Researcher: The target is an NlpC/P60 domain-containing protein from Enterococcus.

Target sequence: MGDINKMIQWMKDREGKVTYSQGNRGGPNSYDCSSAVYFALIAGGFIPSGSMGWTGSLHDTTLPPISTKIARSECRKGDIFLSKYWANDGHTGIFIDNQTIIHCSYGRNGIYTTPAAGGYMGYEPIEYYRLNNASGGSEENLEKEGEIMMYIYWKQQKIGSKNYDAYFVNGNKRMYIEDDTLLQACRSLVKYYTGKTNEDWFGNDGFRVLSIEATTDLVEFKYYANK

Starting minibinder sequence: SEIRPKGTVVSFEEALEPLQELLKIDKKVKNGEKLTKEEKQFLKDMVDDEEMSEMIFDFLYGDTDKTLEDFYDMLNEDN

In silico complex, binder last:
């Protein structure tokens, strides 16, 4: 299901172009170590658009259902490291090969490729994770239609506005919902495929909106374009 | 066209087809037009539990004096 190349490409597109900031970790201009990993995981399709946390939540919640713990010697492209996941000065990033990582580093003030060795992964203990179900293979009928992959979100039109715009999201694409008829049709599909309403409301420049819009392409709904 | 089963992975492009079918059906209902056998079957496949039935009924007939029973009768009516 997930795509390691898209995950790493998200990081590479930002290499040398962003800064490190815990206060402004939602992008597009700044990230911290864990927010960058969350955005990369979303871009690869491993977790749903809008997911976010820190190194502790990567350890406790996000990685366990989608990964397998591995040894340092086994690390390769797409594997994830977590250093001191409980600590505020913990660290995380993604291997691009056994000896090289890409990560949002405080010390380098942004997203960069560095050696894994030499302290760039942070202090021991360090844990390593391999993402499950990367890049297809034999996807069976056992695959869950993801409540996580199909949803509606409402975006505040301007900071402070009482008015919101709705968007339909499925996978890596989003579509503006221009009227109530389309909204009800989209709600019906979301409920049918996910079993839930999966609908939420966000501020104009809120962290969730920034995450969704950085990880999905805006597409036009052609039905109305042909009327 | 047919709605894909629950639990299958649906691409964005694959989701557009049932979306367009729902919009077509809504337009026909609002215009007082009879649905084809194929359109009725699409709705039957989609309304596979009580919550879906209520949601689709509200979508298509929510502004009318029709009842959920009227909706089921229409779906099972021979053309």
């Amino acid at each position: 299901m997930g795509d390691i190349n898209k995950m790493i490409q998200w990081m590479k597109d930002r290499e040398g172009k962003v800064t490190y900031s815990q206060g402004n970790r939602g992008g597009p201009n700044s990230y911290d170590c864990s927010s960058a990993v969350y955005f990369a995981l979303i871009a690869g399709g491993f977790i749903p658009s809008g997911s976010m946390g820190w190194t502790g939540s990567l350890h406790d919640t996000t990685l366990p259902p989608i990964s397998t713990k591995i040894a340092r010697s086994e690390c390769r492209k797409g594997d994830i490291f977590l250093s001191k996941y409980w600590a505020n000065d913990g660290h995380t990033g993604i291997f691009i090969d056994n000896q090289t990582i890409i990560h949002c580093s405080y010390g380098r003030n942004g997203i960069y490729t560095t050696p894994a060795a030499g302290g760039y992964m942070g202090y021991e203990p360090i844990e390593y994770y391999r993402l499950n179900n990367a890049s297809g293979g034999s996807e069976e009928n056992l695959e869950k239609e993801g409540e996580i992959m199909m949803y509606i979100y409402w975006k505040q039109q301007k900071i402070g506005s009482k008015n919101y715009d709705a968007y339909f999201v499925n996978g890596n694409k989003r579509m503006y919902i221009e009227d109530d008829t389309l909204l009800q049709a989209c709600r019906s599909l979301v409920k049918y495929y996910t079993g839930k309403t999966n609908e939420d409301w966000f501020g104009n420049d809120g962290f969730r909106v920034l995450s969704i819009e950085a990880t999905t392409d805006l597409v036009e709904f052609k039905y109305y374009a042909n009327k | 066209s047919e709605i894909r089963p629950k639990g299958t992975v649906v691409s964005f492009e694959e989701a557009l087809e049932p979306l367009q079918e729902l919009l077509k059906i809504d337009k026909k209902v609002k215009n007082g037009e009879k649905l084809t056998k194929e359109e009725k079957q699409f709705l039957k496949d989609m309304v596979d539990d009580e919550e879906m039935s209520e949601m689709i009924f509200d979508f298509l007939y929510g502004d009318t004096d029709k009842t959920l029973e009227d909706f089921y009768d229409m779906l099972n009516e021979d053309n």

Modeller: All structures and binding effects discussed here are computed predictions, not measurements.

Researcher: Does mutating the binder from F to L at position 59 bring about stronger binding?

Modeller: No, predicted binding roughly matches the starting design, which remains the parent, our best design so far. In helix 3, F59 rests against the target's T181, Q184 and A185. The smaller leucine hardly reaches them, suggesting that this packing contributes little.

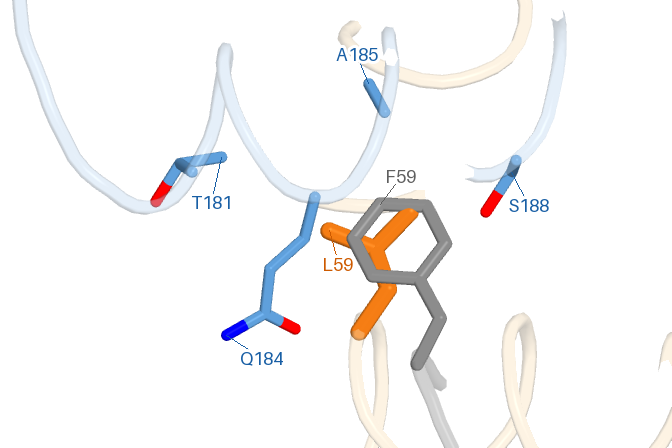
F to L at position 59, with the old side chain gray, the new one orange, and target T181, Q184, A185 and S188 blue. Each close-up shows one of several predicted models, with close polar atoms joined by dashes; the discussion ignores those that don't recur across predictions.

Researcher: Evaluate Q to R at position 20, D to E at 26 and D to P at 45: better, worse or equivalent?

Modeller: A better binder, as predicted, and the new parent. In helix 1, R20 keeps contact with target F221 but loses Y223, while the longer E26 settles against target T181. In helix 2, P45 only grazes target Y192, as aspartate does. Elsewhere, binder V9 gains target L142, and binder M46 loses target S188 and L189. No single mutation can take the credit.

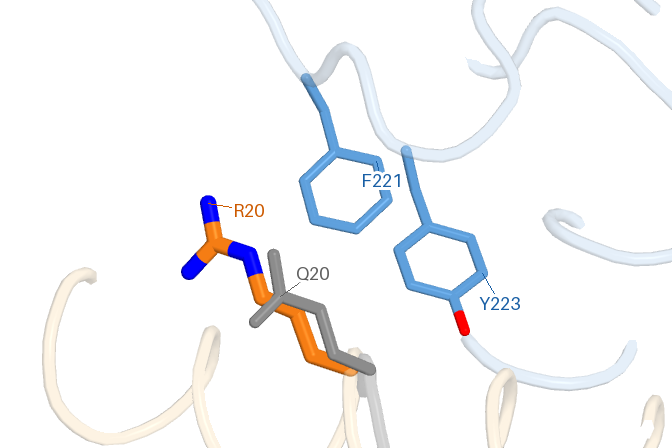
Q to R at position 20, beside target F221 and Y223.

Researcher: Is the binder worse than the parent after R to K at position 4, F to L at 12 and E to M at 51?

Modeller: Yes, it is predicted to bind far worse, so the parent stays. Loop residue K4 keeps the backbone hydrogen bond to target Y192 but stops packing against Y193. In helix 1, L12 retains target F168, N170, K173 and V219 but loses M175. In helix 3, uncharged M51 gives up the salt bridge to target K191. Any of these losses could matter.

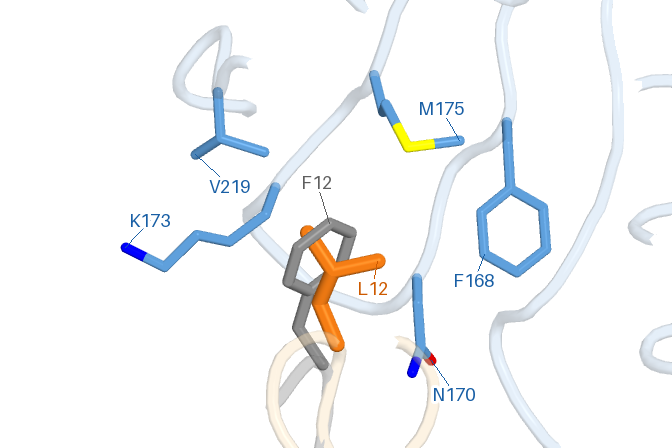
F to L at position 12, among target F168, N170, K173, M175 and V219.

Researcher: Can you tell me whether L to M at position 23 damages the interface?

Modeller: No, predicted binding likely holds, and we keep the parent. This helix 1 position trades target A185 for Y224 while retaining T181, L182, F221 and Y223. Either hydrophobic side chain seems to suit this patch.

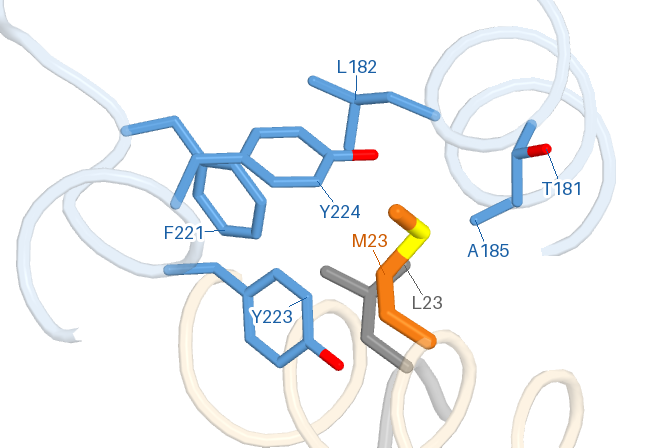
L to M at position 23, with target T181, L182, A185, F221, Y223 and Y224.

Researcher: Do F to S at position 12, E to R at 13 and F to K at 59 reduce the binder's hold?

Modeller: Yes, the predicted hold is greatly reduced, and the mutations are dropped. No reliable binding arrangement emerges, so the new contacts are unknown. Plausibly, removing the aromatic rings costs packing, while arginine reverses the helix 1 charge that pairs with target K173.

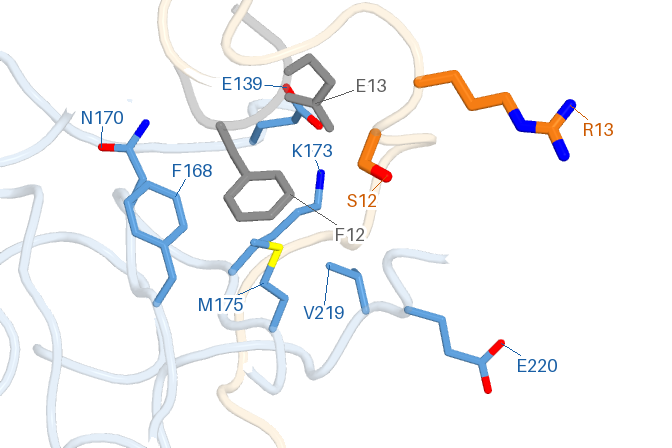
F to S at position 12 and E to R at 13, overlaid on the parent's pose near target F168, K173 and V219.

Researcher: Does P to Q at position 18 bring about stronger binding than the parent's?

Modeller: Yes, far stronger binding is predicted, and this becomes the parent. In helix 1, proline touches target L189. Glutamine keeps that contact and also reaches target Y193, packing against it and forming a hydrogen bond. That bond may explain the gain, and restoring the backbone NH that proline lacks may steady the helix. Other contacts shift too: binder F12 trades target M175 for R174, and binder L19 gains target F168.

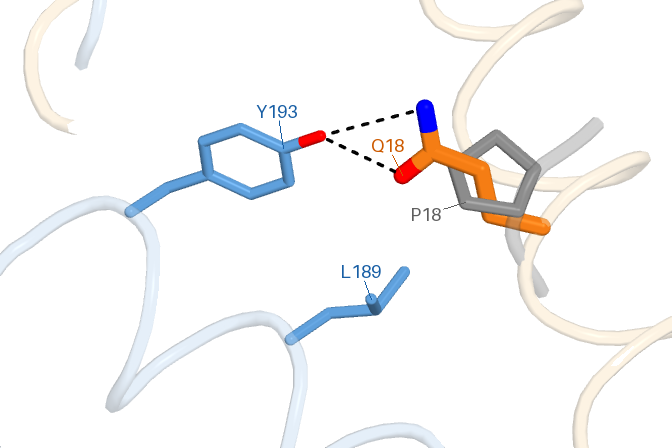
P to Q at position 18, beside target L189 and Y193.

Researcher: How do you rate V to T at position 9, M to N at 46 and F to W at 59: better, worse or equivalent?

Modeller: Far worse in the prediction, with no dependable placement on the target, so the parent stands. Its loop residue V9 has no stable contact, but M46 in helix 2 lies against target S188 and Y192. Shorter, polar asparagine may lose that packing, or bulky tryptophan may crowd the target helix around A185.

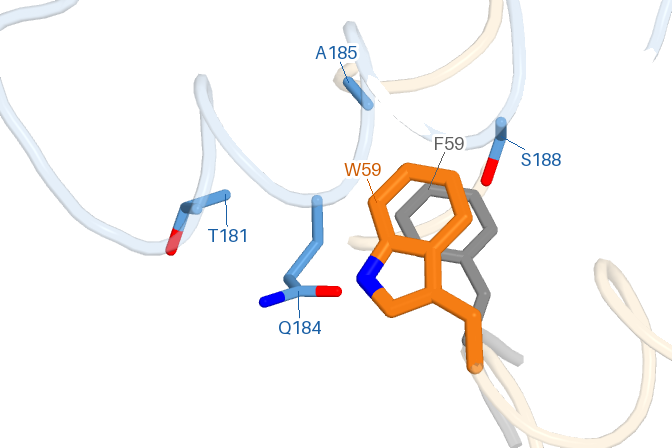
F to W at position 59, with target T181, Q184, A185 and S188.

Researcher: Is binding worse after R to H at position 20, K to R at 24 and I to M at 56?

Modeller: No, it is computed to be about the same, and the parent is retained. H20 keeps target Y223 but loses F221. Before and after, position 24 in helix 1 only brushes target Y223, as position 56 in helix 3 does target S188. Such marginal contacts may explain the tolerance.

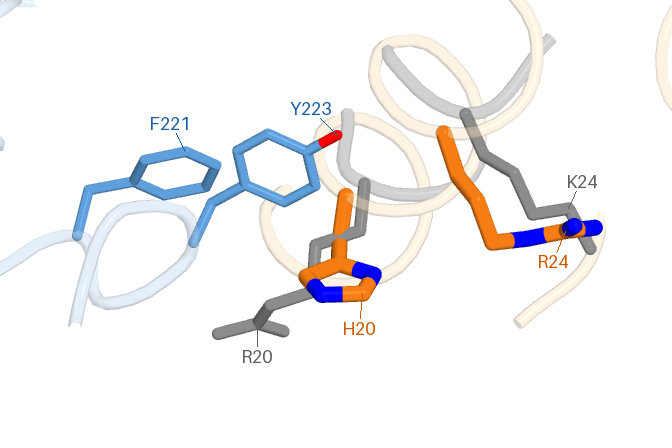
R to H at position 20 and K to R at 24, near target F221 and Y223.

Researcher: Would K to T at position 6, F to K at 12 and L to V at 22 damage the interface?

Modeller: Yes, predicted binding likely suffers greatly, so none is kept. The variant's position on the target is uncertain. In the parent, loop residue K6 lies against target Y192 and bonds to it through the backbone, while L22 in helix 1 meets target A185 and L189. Shorter replacements may lose packing, and K12 would bring a positive charge near target K173 and R174.

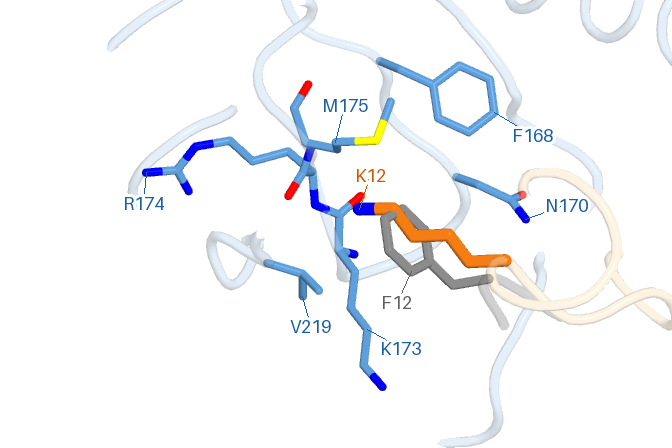
F to K at position 12, overlaid on the parent's pose near target F168, K173, R174 and V219.

Researcher: Do R to L at position 4, F to I at 12 and L to P at 16 loosen the hold?

Modeller: Yes, the modelled hold is much weaker, and the parent stays. L4 preserves arginine's contacts, but I12 keeps only target K173 from the ring's surroundings. P16 loses target M175 and scarcely reaches F221; proline may also distort helix 1. The contacts implicate positions 12 and 16 without separating them.

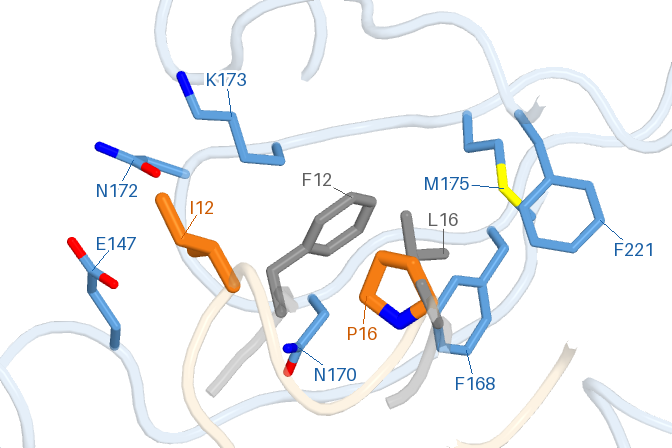
F to I at position 12 and L to P at 16, with target F168, K173, M175 and F221.

Researcher: Does V to W at position 10 strengthen binding?

Modeller: No, predicted binding weakens, so valine stays. In this loop, tryptophan retains target Y193 and adds M150, but the backbone hydrogen bond to target N170 disappears, as does that between binder K6 and target Y192. The large ring may displace the loop, costing more than the added packing returns.

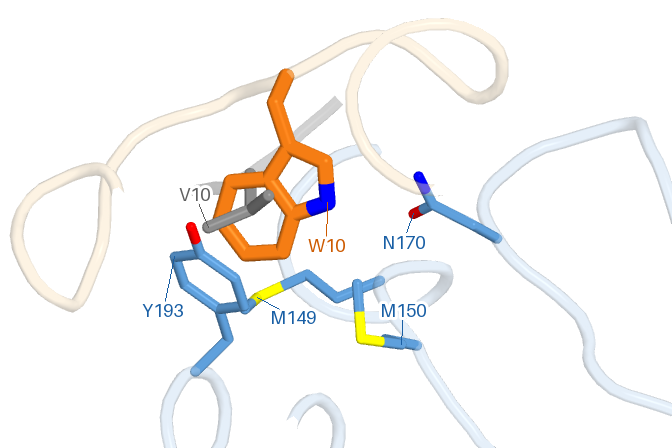
V to W at position 10, with target M149, M150, N170 and Y193.

Researcher: Evaluate K to R at position 6, F to R at 12 and E to D at 51: better, worse or equivalent?

Modeller: A far worse binder is predicted, leaving the parent in place. Without a trustworthy bound structure, I can only infer causes: R12 may be repelled by target K173 and R174, and the shorter D51 may struggle to reach target K191.

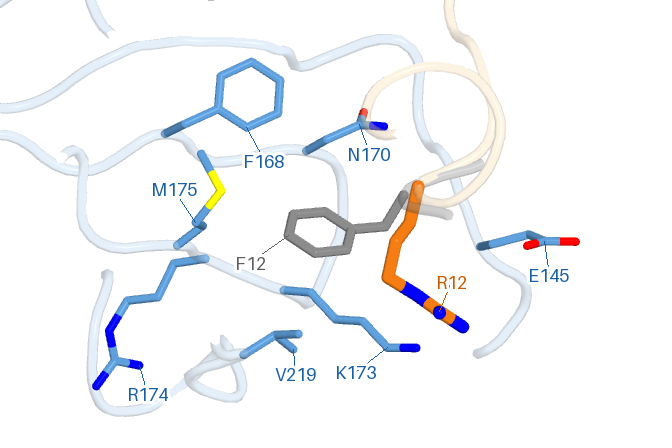
F to R at position 12, overlaid on the parent's pose near target F168, K173 and R174.

Researcher: Is the binder worse after R to I at position 4, S to L at 11 and F to H at 12?

Modeller: Yes, it is expected to bind far worse, and we keep the parent. The loop loses backbone hydrogen bonds from positions 4 and 6 to target Y192, and from 11 to target N170. H12 packs only against target K173, so a smaller, more polar ring may be a poor substitute, though this trial doesn't isolate it.

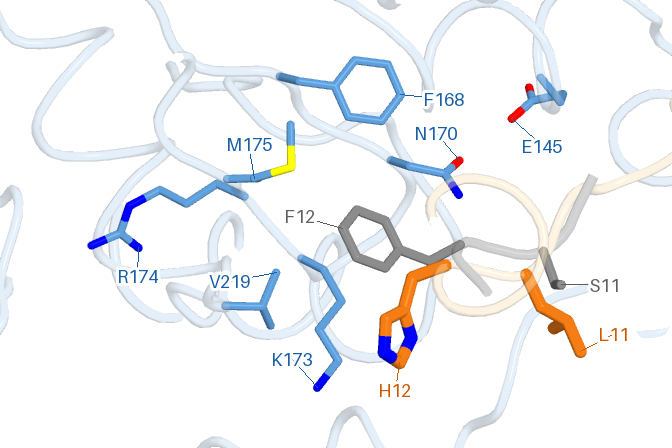
F to H at position 12 and S to L at 11, with target F168, N170, K173 and V219.

Researcher: Can you say whether M to I at position 55 harms the interface?

Modeller: Modelled binding likely holds, and the parent is unchanged. In helix 3, isoleucine keeps target S188 and K191 but loses R187, suggesting that methionine's extra reach is dispensable.

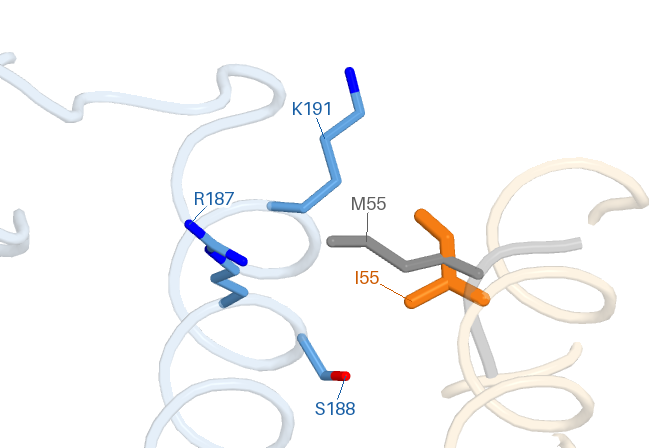
M to I at position 55, beside target R187, S188 and K191.

Researcher: Do R to Y at position 4, V to Q at 9 and F to L at 59 reduce the hold?

Modeller: No, the predicted hold is essentially unaffected, and the parent remains. Y4 loses packing against target Y193 but keeps the backbone bonds to Y192 and Y193, which may matter more. Q9 just skims target E147 and I148, while L59 retains target Q184 and A185 but loses T181.

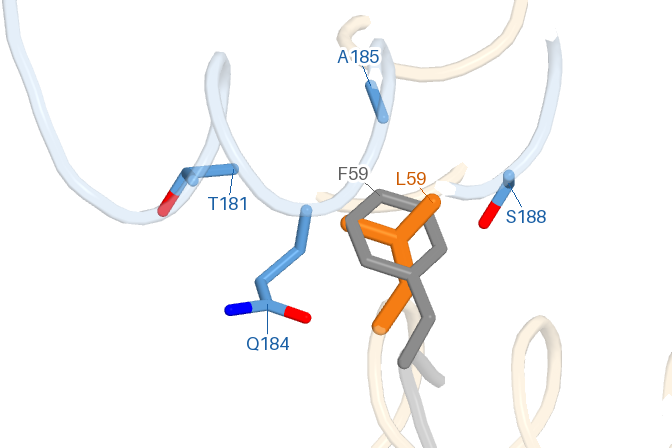
F to L at position 59, with target T181, Q184, A185 and S188.

Researcher: Which design is best overall?

Modeller: The one carrying P to Q at position 18, Q to R at 20, D to E at 26 and D to P at 45. It is predicted to bind far better than the start, with a confidently modelled interface.

Its sequence is: SEIRPKGTVVSFEEALEQLRELLKIEKKVKNGEKLTKEEKQFLKPMVDDEEMSEMIFDFLYGDTDKTLEDFYDMLNEDN

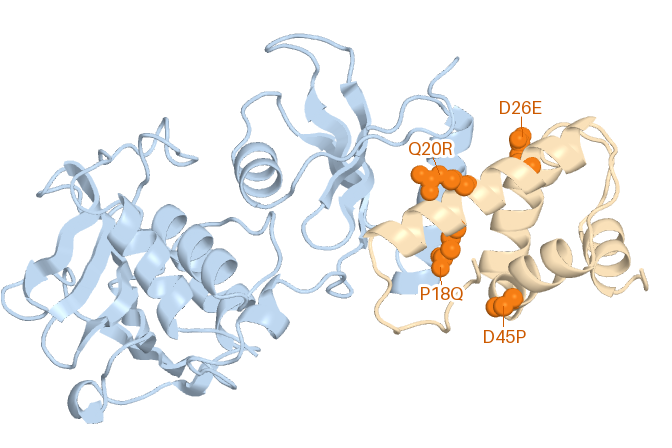
The final complex, with the target pale blue, the binder pale orange and side chains differing from the start as orange spheres.

Researcher: What does this target want from a binder?

Modeller: The predictions favor an interface built around helix 1. Glutamine at 18, hydrogen bonding to target Y193, has the clearest support. Phenylalanine at 12, against target F168 and V219, also appears important: every trial with a smaller, polar or charged replacement fares far worse, although each includes other mutations. Leucines at 16, 19, 22 and 23 cover a largely hydrophobic surface including target A185, L189 and F221, with methionine tolerated at 23.

They also favor a loop whose backbone bonds to target N170, Y192 and Y193. Binder M46 against target Y192 and binder E51 paired with target K191 seem worth keeping, though neither is tested alone. Positions 55 and 59 accept isoleucine and leucine, respectively. Avoid tryptophan at 10 and, on the less direct evidence of combined mutations, replacing F12, reversing the charge at 13 or placing proline at 16.